Student: The target is a bacterial ArsR-family transcriptional regulator: MPRAAPHRSLRYLQTISLFANLLTMTALLAKLTALANPKRLKILELLAEPGRHFGPGCYDQAAGVCGLYLAQALGISPPTASSHLKLLEQAGFLTAQRIGKFTYFKRTPGASRDLADTIRSL

The starting antibody Fv is: VH: QVQLVQSGAEVKKPGASVKVSCKASGYTFTDYNIHWVRQAPGQGLEWVGWINPGEDDTFYAQKFRGRVTMTRDTSISTAYMELSRLRSDDTAVYYCARFPHPVKTEPSAFAPWGRGTLVTVSS VL: QAVLTQPPSVSGAPGQRVTISCTGSSSNSGGGNRVHWYQQLPGTAPKLLIYENNKRPSGVPDRFSGSKSGTSASLAITGLQAEDEADYYCQSFDVGLKEWVFGGGTQLTVL

Predicted structure:
């Protein structure tokens, strides 16, 4: 049943639409903000084809690349790399998995495509 | 030409500090890390730490933490290493070396090196 | 102690082949950790000789070569010449220490 209430006011429907648009823009802005950094863009590039950039011991096919190797690859300290990786993970672009004392990162499947589709539909 | 020009030799007493400079030319200073490596007389190479001049980010070998500070002045493309509370076993040649960011297509290794700065610590 | 182990010295006659080993662990020379080699002529700064296990920078003769298997790396010098008499250091990143580490160095004597 697509409409349940013929008595809904135009102001109520306009308010729901405005709220939904604000939520969509807030989520989009968070994702774009997470990408607005050269190091974070490079992290995504490296993790698109980790076998091209990292050897078998640096990279686990199921879990991704160790964060310490990503820090080394970018010429930044482990704390600085951890901050970048956290921002990307929180925005949905990476997943993290701890194996022993190391944390591995890989791209979230479909996250970049979903963002691109959102931008195209604006 | 890519060059790293280091400050001159220093003679210090135990307990003093020394600050060695490394002036870069021939490339964009903020695009490359500067590493510091020392070599005691007749001994091997020992890594001290690095500075990322673009982000002003540093990382020191555990052996030197608390005694070493690395800084830079981007207006004159110069990196500095300061070592405090000097001991006689800090007597060494101190080298700076450039390390390209691996995200570039350049070799991921130390090239070039400065000619070294001899620091002698004696009473 | 050095985290990367090299023989303290090697020697060879002109024209011979010599090898210098560099042995570490999974945290430094194993897995995807890359090994670099430096030549240090007497009284000079080190010079990059081999990078990323087996690559030669421009200007390094092809009689210098590198290889790596597991935690072990090797520098080979063929057609040994008097000018090759120098100290040789291997180097890698140690992911456990988060530090760059050097081997103890190998003094090459040309007989």
């Amino acid at each position: 049943m697509p409409r349940a209430a013929p008595h809904r006011s135009l102001r109520y429907l306009q308010t729901i639409s405005l709220f939904a648009n604000l939520l969509t823009m807030t989520a989009l802005l968070a994702k774009l903000t997470a990408l607005a950094n050269p190091k974070r863009l490079k992290i995504l590039e490296l993790l698109a084809e980790p076998g091209r950039h990292f050897g078998p011991g640096c990279y686990d096919q199921a879990a991704g690349v160790c964060g310490l190797y990503l820090a080394q690859a970018l010429g930044i300290s482990p704390p600085t790399a951890s901050s970048h990786l956290k921002l990307l993970e929180q925005a949905g672009f990476l997943t993290a998995q701890r194996i022993g004392k190391f944390t591995y990162f890989k791209r979230t499947p479909g996250a970049s495509r979903d963002l691109a589709d959102t931008i195209r539909s604006l | 030409q890519v060059q790293l020009v280091q400050s001159g030799a220093e003679v210090k007493k135990p307990g003093a500090s020394v600050k060695v400079s490394c002036k870069a030319s021939g490339y964009t200073f903020t695009d490359y890390n500067i590493h510091w490596v020392r070599q005691a007389p007749g001994q091997g190479l020992e890594w001290v730490g690095w500075i990322n001049p673009g982000e002003d980010d540093t990382f020191y070998a555990q052996k030197f933490r608390g005694r070493v500070t690395m800084t830079r002045d981007t207006s004159i493309s110069t990196a500095y290493m300061e070592l405090s509370r000097l001991r006689s076993d800090d007597t060494a040649v101190y080298y700076c070396a450039r390390f390209p960011h691996p995200v570039k297509t350049e070799p991921s290794a130390f090239a070039p090196w400065g000619r070294g700065t001899l620091v002698t610590v004696s009473s | 102690q050095a985290v990367l182990t090299q023989p303290p010295s090697v020697s060879g006659a002109p024209g011979q082949r010599v090898t210098i080993s560099c042995t570490g662990s999974s945290s430094n020379s194993g897995g995807g950790n890359r090994v670099h080699w430096y030549q240090q002529l007497p009284g000079t700064a080190p010079k990059l000789l081999i990078y990323e296990n087996n690559k030669r920078p421009s200007g390094v003769p092809d009689r210098f070569s590198g290889s790596k298997s597991g935690t072990s790396a090797s520098l080979a010098i063929t057609g040994l010449q008097a000018e090759d008499e120098a100290d040789y250091y291997c180097q890698s990143f140690d992911v456990g220490l988060k530090e760059w580490v050097f081997g103890g160095g190998t003094q090459l004597t040309v007989l």

Where do they meet?

Tutor: The heavy chain covers target residues G75 to T80 and reaches K39 and A73, while the light chain rests on helical L68, Y69 and Q72. Antibody residues carry H: or L: and are numbered sequentially along each chain; unprefixed residues are the target's. All structures and binding effects come from computational prediction and scoring, not measurement.

Student: What does the mutation L:V95E do?

Tutor: The valine lies against L68 and Y69. Glutamate is far inferior by the score, with no reliable pose. This hydrophobic patch probably resists burying a charge.

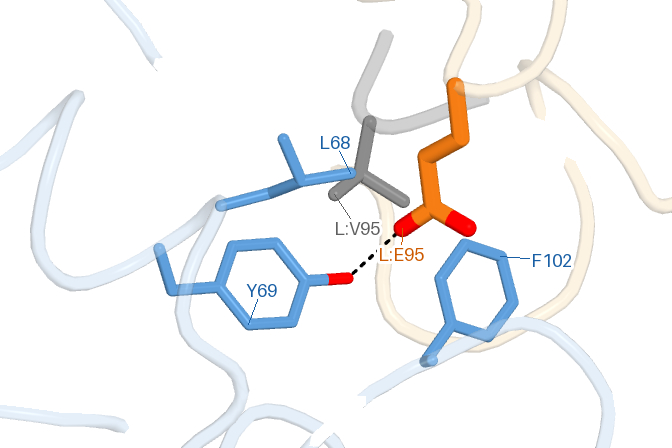
L:V95E beside L68, Y69 and F102, with the old side chain gray, the new orange and target residues blue. Each close-up shows one of several predicted models, with close polar atoms joined by dashes; the discussion ignores those that don't recur across predictions.

Student: And H:A111G?

Tutor: The alanine has no consistent target contact. The score is about level, so alanine stays. Glycine makes no steady contact either, although L:F93 gains packing against Y69.

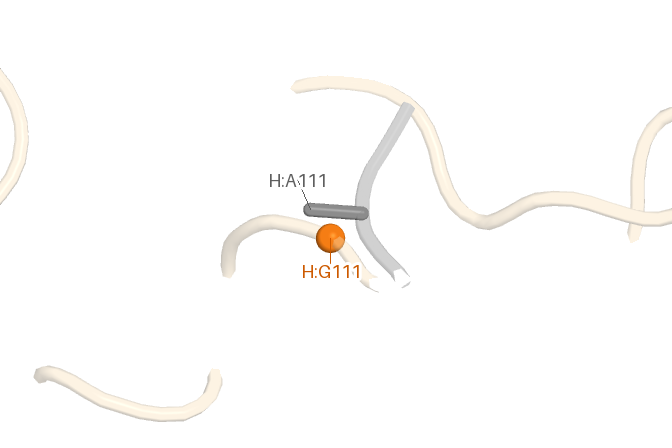
H:A111G, with no target residue near enough to draw.

Student: What about H:N52F?

Tutor: The asparagine hydrogen-bonds to the G75 backbone. By the score, this step is far inferior, and the pose becomes uncertain. Phenylalanine cannot make that bond and may crowd the loop.

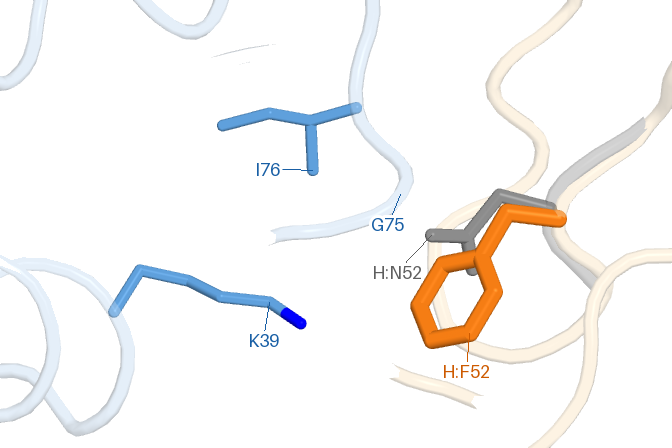
H:N52F overlaid on the earlier pose, near K39, G75 and I76.

Student: How does H:V103F fare?

Tutor: The valine only grazes K42 and A73. Its replacement is far inferior and has no dependable placement, perhaps because the ring needs more room.

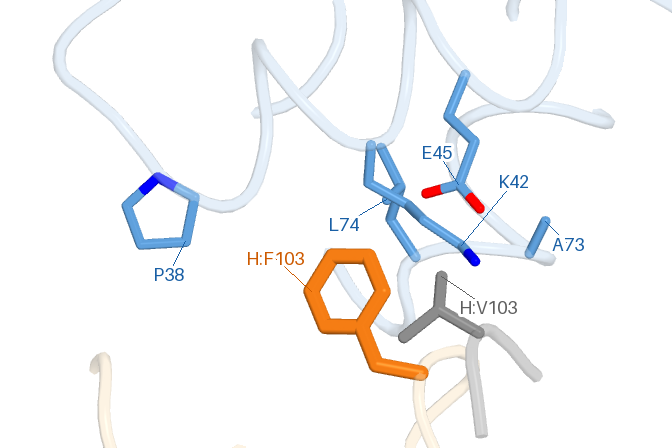
H:V103F among P38, K42, E45, A73 and L74.

Student: And L:F93L?

Tutor: The phenylalanine presses against Q72. Leucine scores as far inferior, leaving the complex unsettled. Hydrophobicity alone seems insufficient; a flat ring may suit the glutamine better.

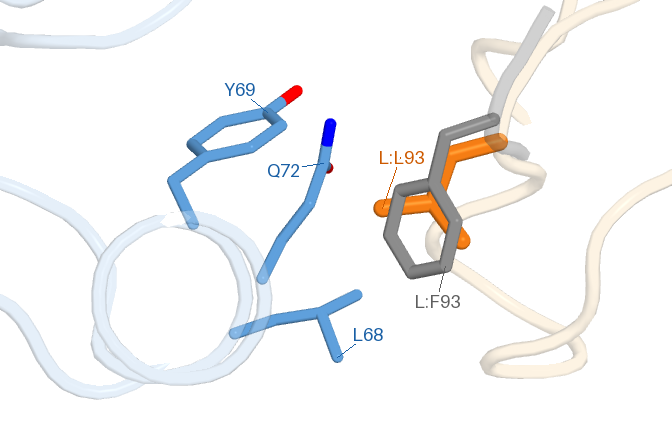
L:F93L beside L68, Y69 and Q72.

Student: What about L:F93D?

Tutor: It replaces the same ring on Q72 and is also far inferior. No trustworthy pose emerges, plausibly because aspartate removes packing surface while adding charge.

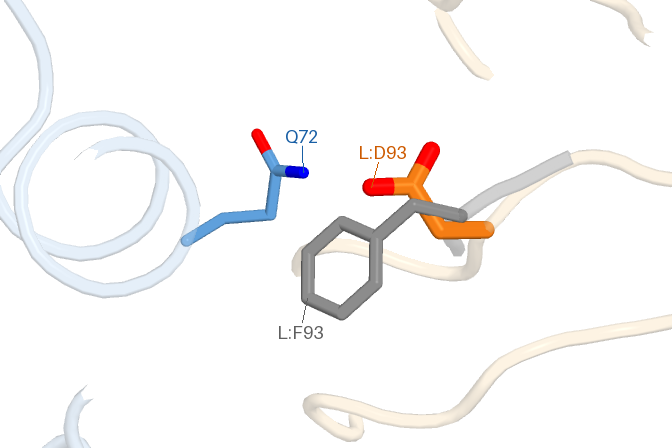
L:F93D overlaid on the earlier pose, beside Q72.

Student: What happens with H:W50N?

Tutor: The tryptophan spans G75, I76 and S77. Asparagine is far inferior by the score, without a convincing pose. It is probably too small to cover that loop.

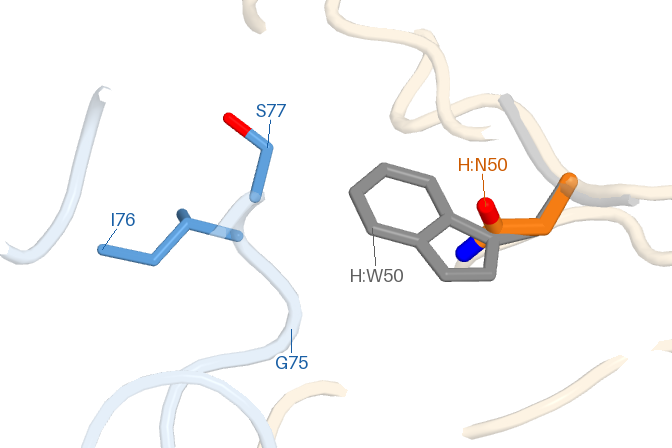
H:W50N overlaid on the earlier pose, against G75, I76 and S77.

Student: And H:N52Q, H:H101F and H:V103Y together?

Tutor: H:N52 bonds to G75, H:H101 brushes K39, A73 and L74, and H:V103 grazes K42 and A73. The combination is far inferior and cannot be placed reliably. A disturbed hydrogen bond or added bulk could be responsible, but no mutation can be singled out.

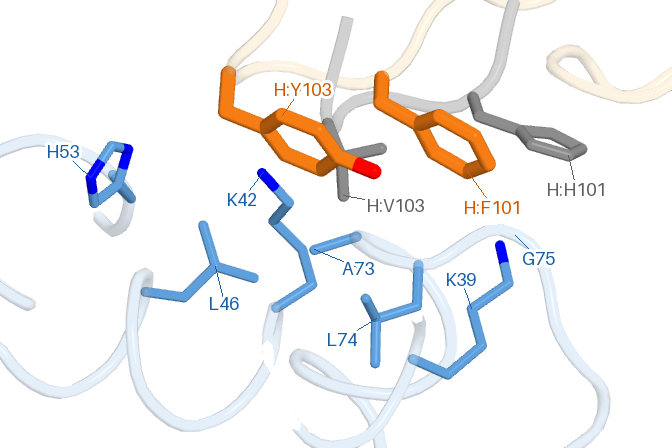
H:V103Y and H:H101F near K39, K42, H53, A73 and L74.

Student: What does H:W50Y give?

Tutor: Again the tryptophan over G75 to S77 is replaced. Tyrosine is inferior, though less so than asparagine. Its pose is uncertain too, but the ordering suggests that a smaller ring partly substitutes for the broad indole.

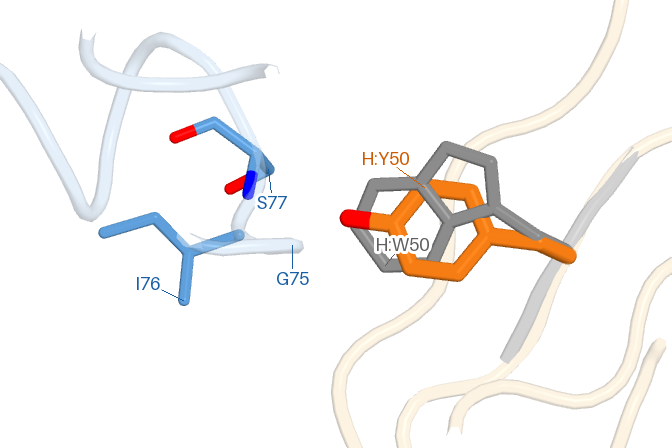
H:W50Y overlaid on the earlier pose, against G75, I76 and S77.

Student: And H:F99S?

Tutor: This phenylalanine has no steady target contact. The score rates serine inferior, and its pose is doubtful. Contacts do not explain this; the ring might support the antibody's own loops.

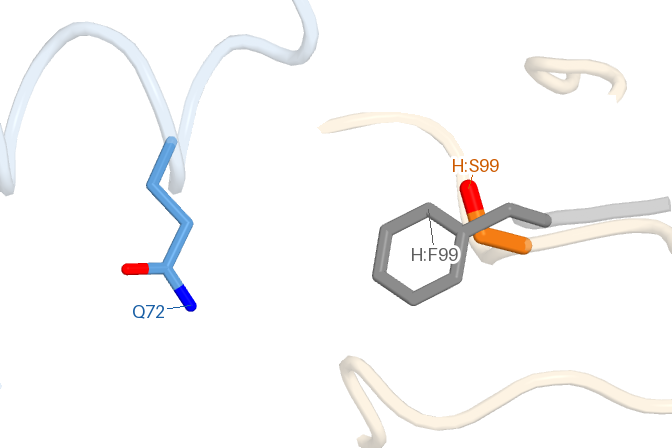
H:F99S near Q72.

Student: What about H:I34M, H:A109E and L:G31A together?

Tutor: Neither heavy-chain residue steadily touches the target, and L:G31 just brushes G57. This step is superior by the score and becomes the working design. L:A31 lightly meets P56, G57 and Y69, while the other two still lack steady contacts. Subtle loop shaping may help, but the credit cannot be divided.

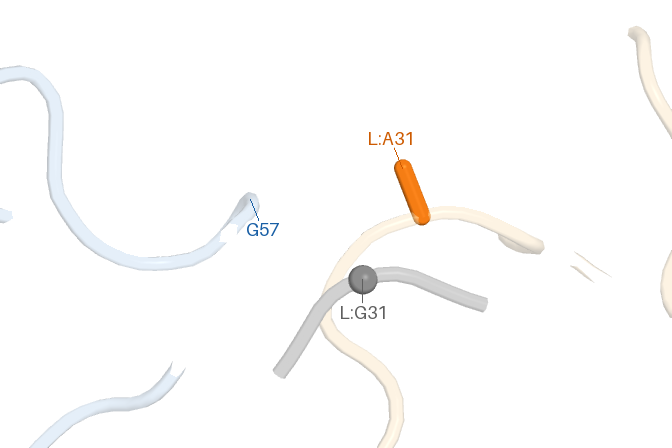
L:G31A beside G57.

Student: On that background, how do H:N52F, L:F93Y and L:G96R fare?

Tutor: The originals respectively bond to G75, rest on Q72 and skim F102. The trio is far inferior to the working design, with no secure pose. H:N52F was damaging alone and may suffice to explain this, so the other two cannot be judged.

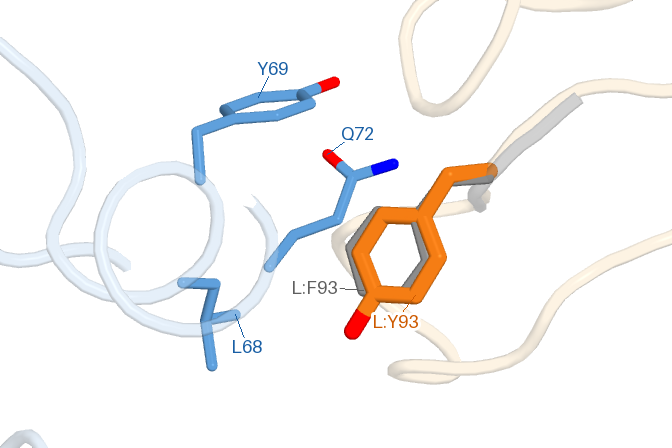
L:F93Y overlaid on the earlier pose, near L68, Y69 and Q72.

Student: And L:A31R, L:F93D and L:V95G?

Tutor: L:A31 brushes P56, G57 and Y69, L:F93 covers Q72, and L:V95 now packs against L68, Y69 and F102. This set is far inferior by the score, its placement unresolved. Stripping two packing side chains probably hurts, while arginine's part is unknown.

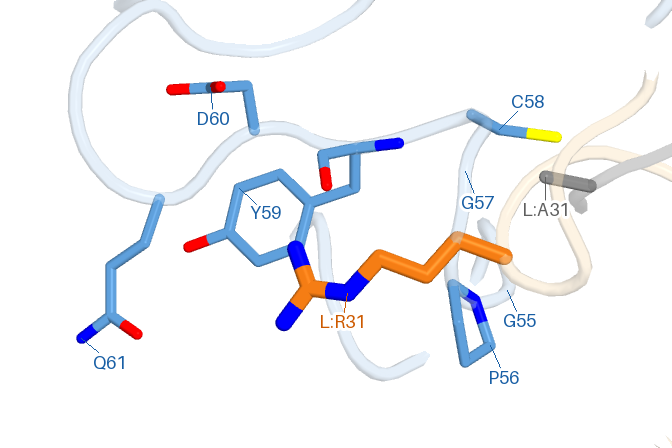
L:A31R overlaid on the earlier pose, beside target residues G55 through Q61.

Student: What does L:K98A do?

Tutor: The lysine leans on L68. Alanine proves far superior by the score and joins the working design. It only grazes L68 and P78, so added packing does not explain the gain. Removing a long, charged side chain beside hydrophobic residues may relieve a penalty.

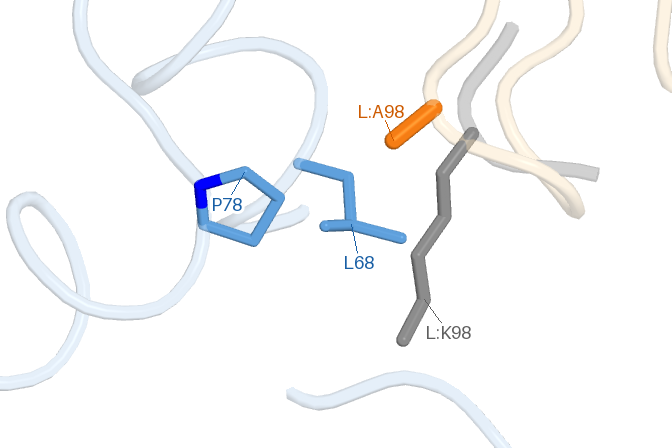
L:K98A near L68 and P78.

Student: And L:F93H?

Tutor: The phenylalanine now lies against both Y69 and Q72. Histidine is inferior by the score. It keeps Q72, but both it and L:N33 lose packing on Y69, although L:A98 gains packing on P78. A flat ring apparently preserves the pose where leucine and aspartate did not, yet this smaller, polar one covers less.

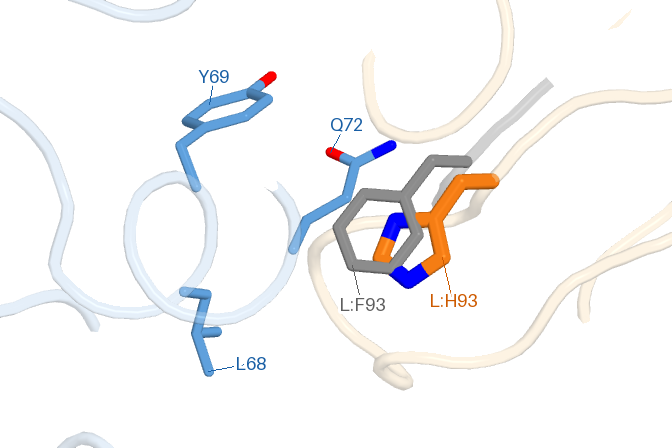
L:F93H beside L68, Y69 and Q72.

Student: What about H:F110D?

Tutor: That phenylalanine makes no lasting target contact. The score is essentially unchanged, and the mutation is not kept. Aspartate finds no steady partner either, and L:N33 loses its Y69 packing, suggesting that this contact alone matters little.

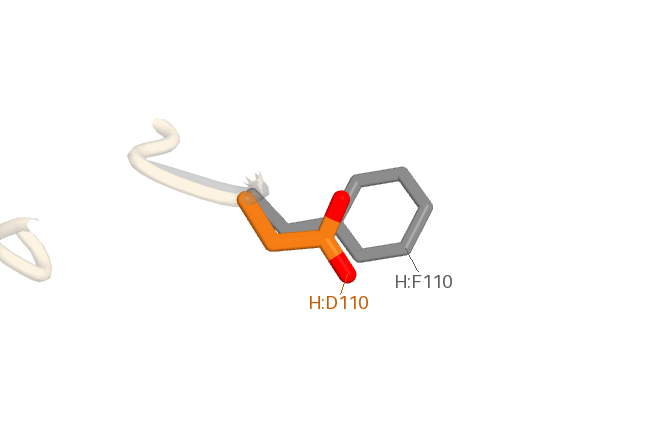
H:F110D, with no target residue near enough to draw.

Student: And L:W100D?

Tutor: The tryptophan sits against Q72. Aspartate is superior by the score and is carried forward. It scarcely reaches Q72, but H53 gains three partners: H:V103 packs against it, H:K104 makes a backbone-to-backbone hydrogen bond, and H:T105 hydrogen-bonds to it. Removing the bulky indole may let CDR-H3, the third heavy-chain binding loop, settle onto the target.

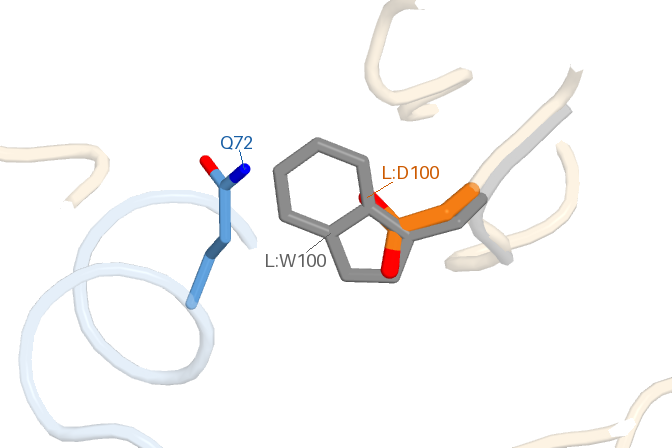
L:W100D beside Q72.

Student: Which design is best overall?

Tutor: The one carrying H:I34M, H:A109E, L:G31A, L:K98A and L:W100D. It is far superior to the start by the score, and its interface is confidently predicted. Its sequence is: VH: QVQLVQSGAEVKKPGASVKVSCKASGYTFTDYNMHWVRQAPGQGLEWVGWINPGEDDTFYAQKFRGRVTMTRDTSISTAYMELSRLRSDDTAVYYCARFPHPVKTEPSEFAPWGRGTLVTVSS VL: QAVLTQPPSVSGAPGQRVTISCTGSSSNSGAGNRVHWYQQLPGTAPKLLIYENNKRPSGVPDRFSGSKSGTSASLAITGLQAEDEADYYCQSFDVGLAEDVFGGGTQLTVL

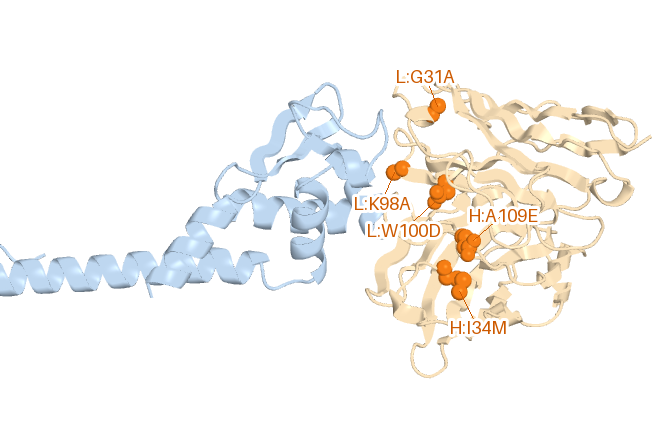
The final complex, with the target pale blue, the binder pale orange and side chains that differ from the start as orange spheres.

Student: So what does this target want from a binder?

Tutor: Around the G75 to S77 loop, the predictions favor a broad aromatic at H:W50 and short hydrogen-bonding side chains: H:N33 and H:N52 for the G75 backbone, and H:D57 for S77 and T80. H:F59 covers neighboring P78. On the helix, they favor a nonpolar ring at L:F93 against Y69 and Q72, and a compact hydrophobe at L:V95 against L68, Y69 and nearby F102, with L:N33 bonding to Y69.

In the best model, H:P102 rests on Q72 and A73, H:V103 through H:T105 engage H53, and H:E106 forms a salt bridge with K42. The predictions favor smaller side chains at L:98 and L:100, here alanine and aspartate. They disfavor charge at L:93 or L:95, bulky rings at H:52 or H:103, and shrinking H:W50 or H:F99.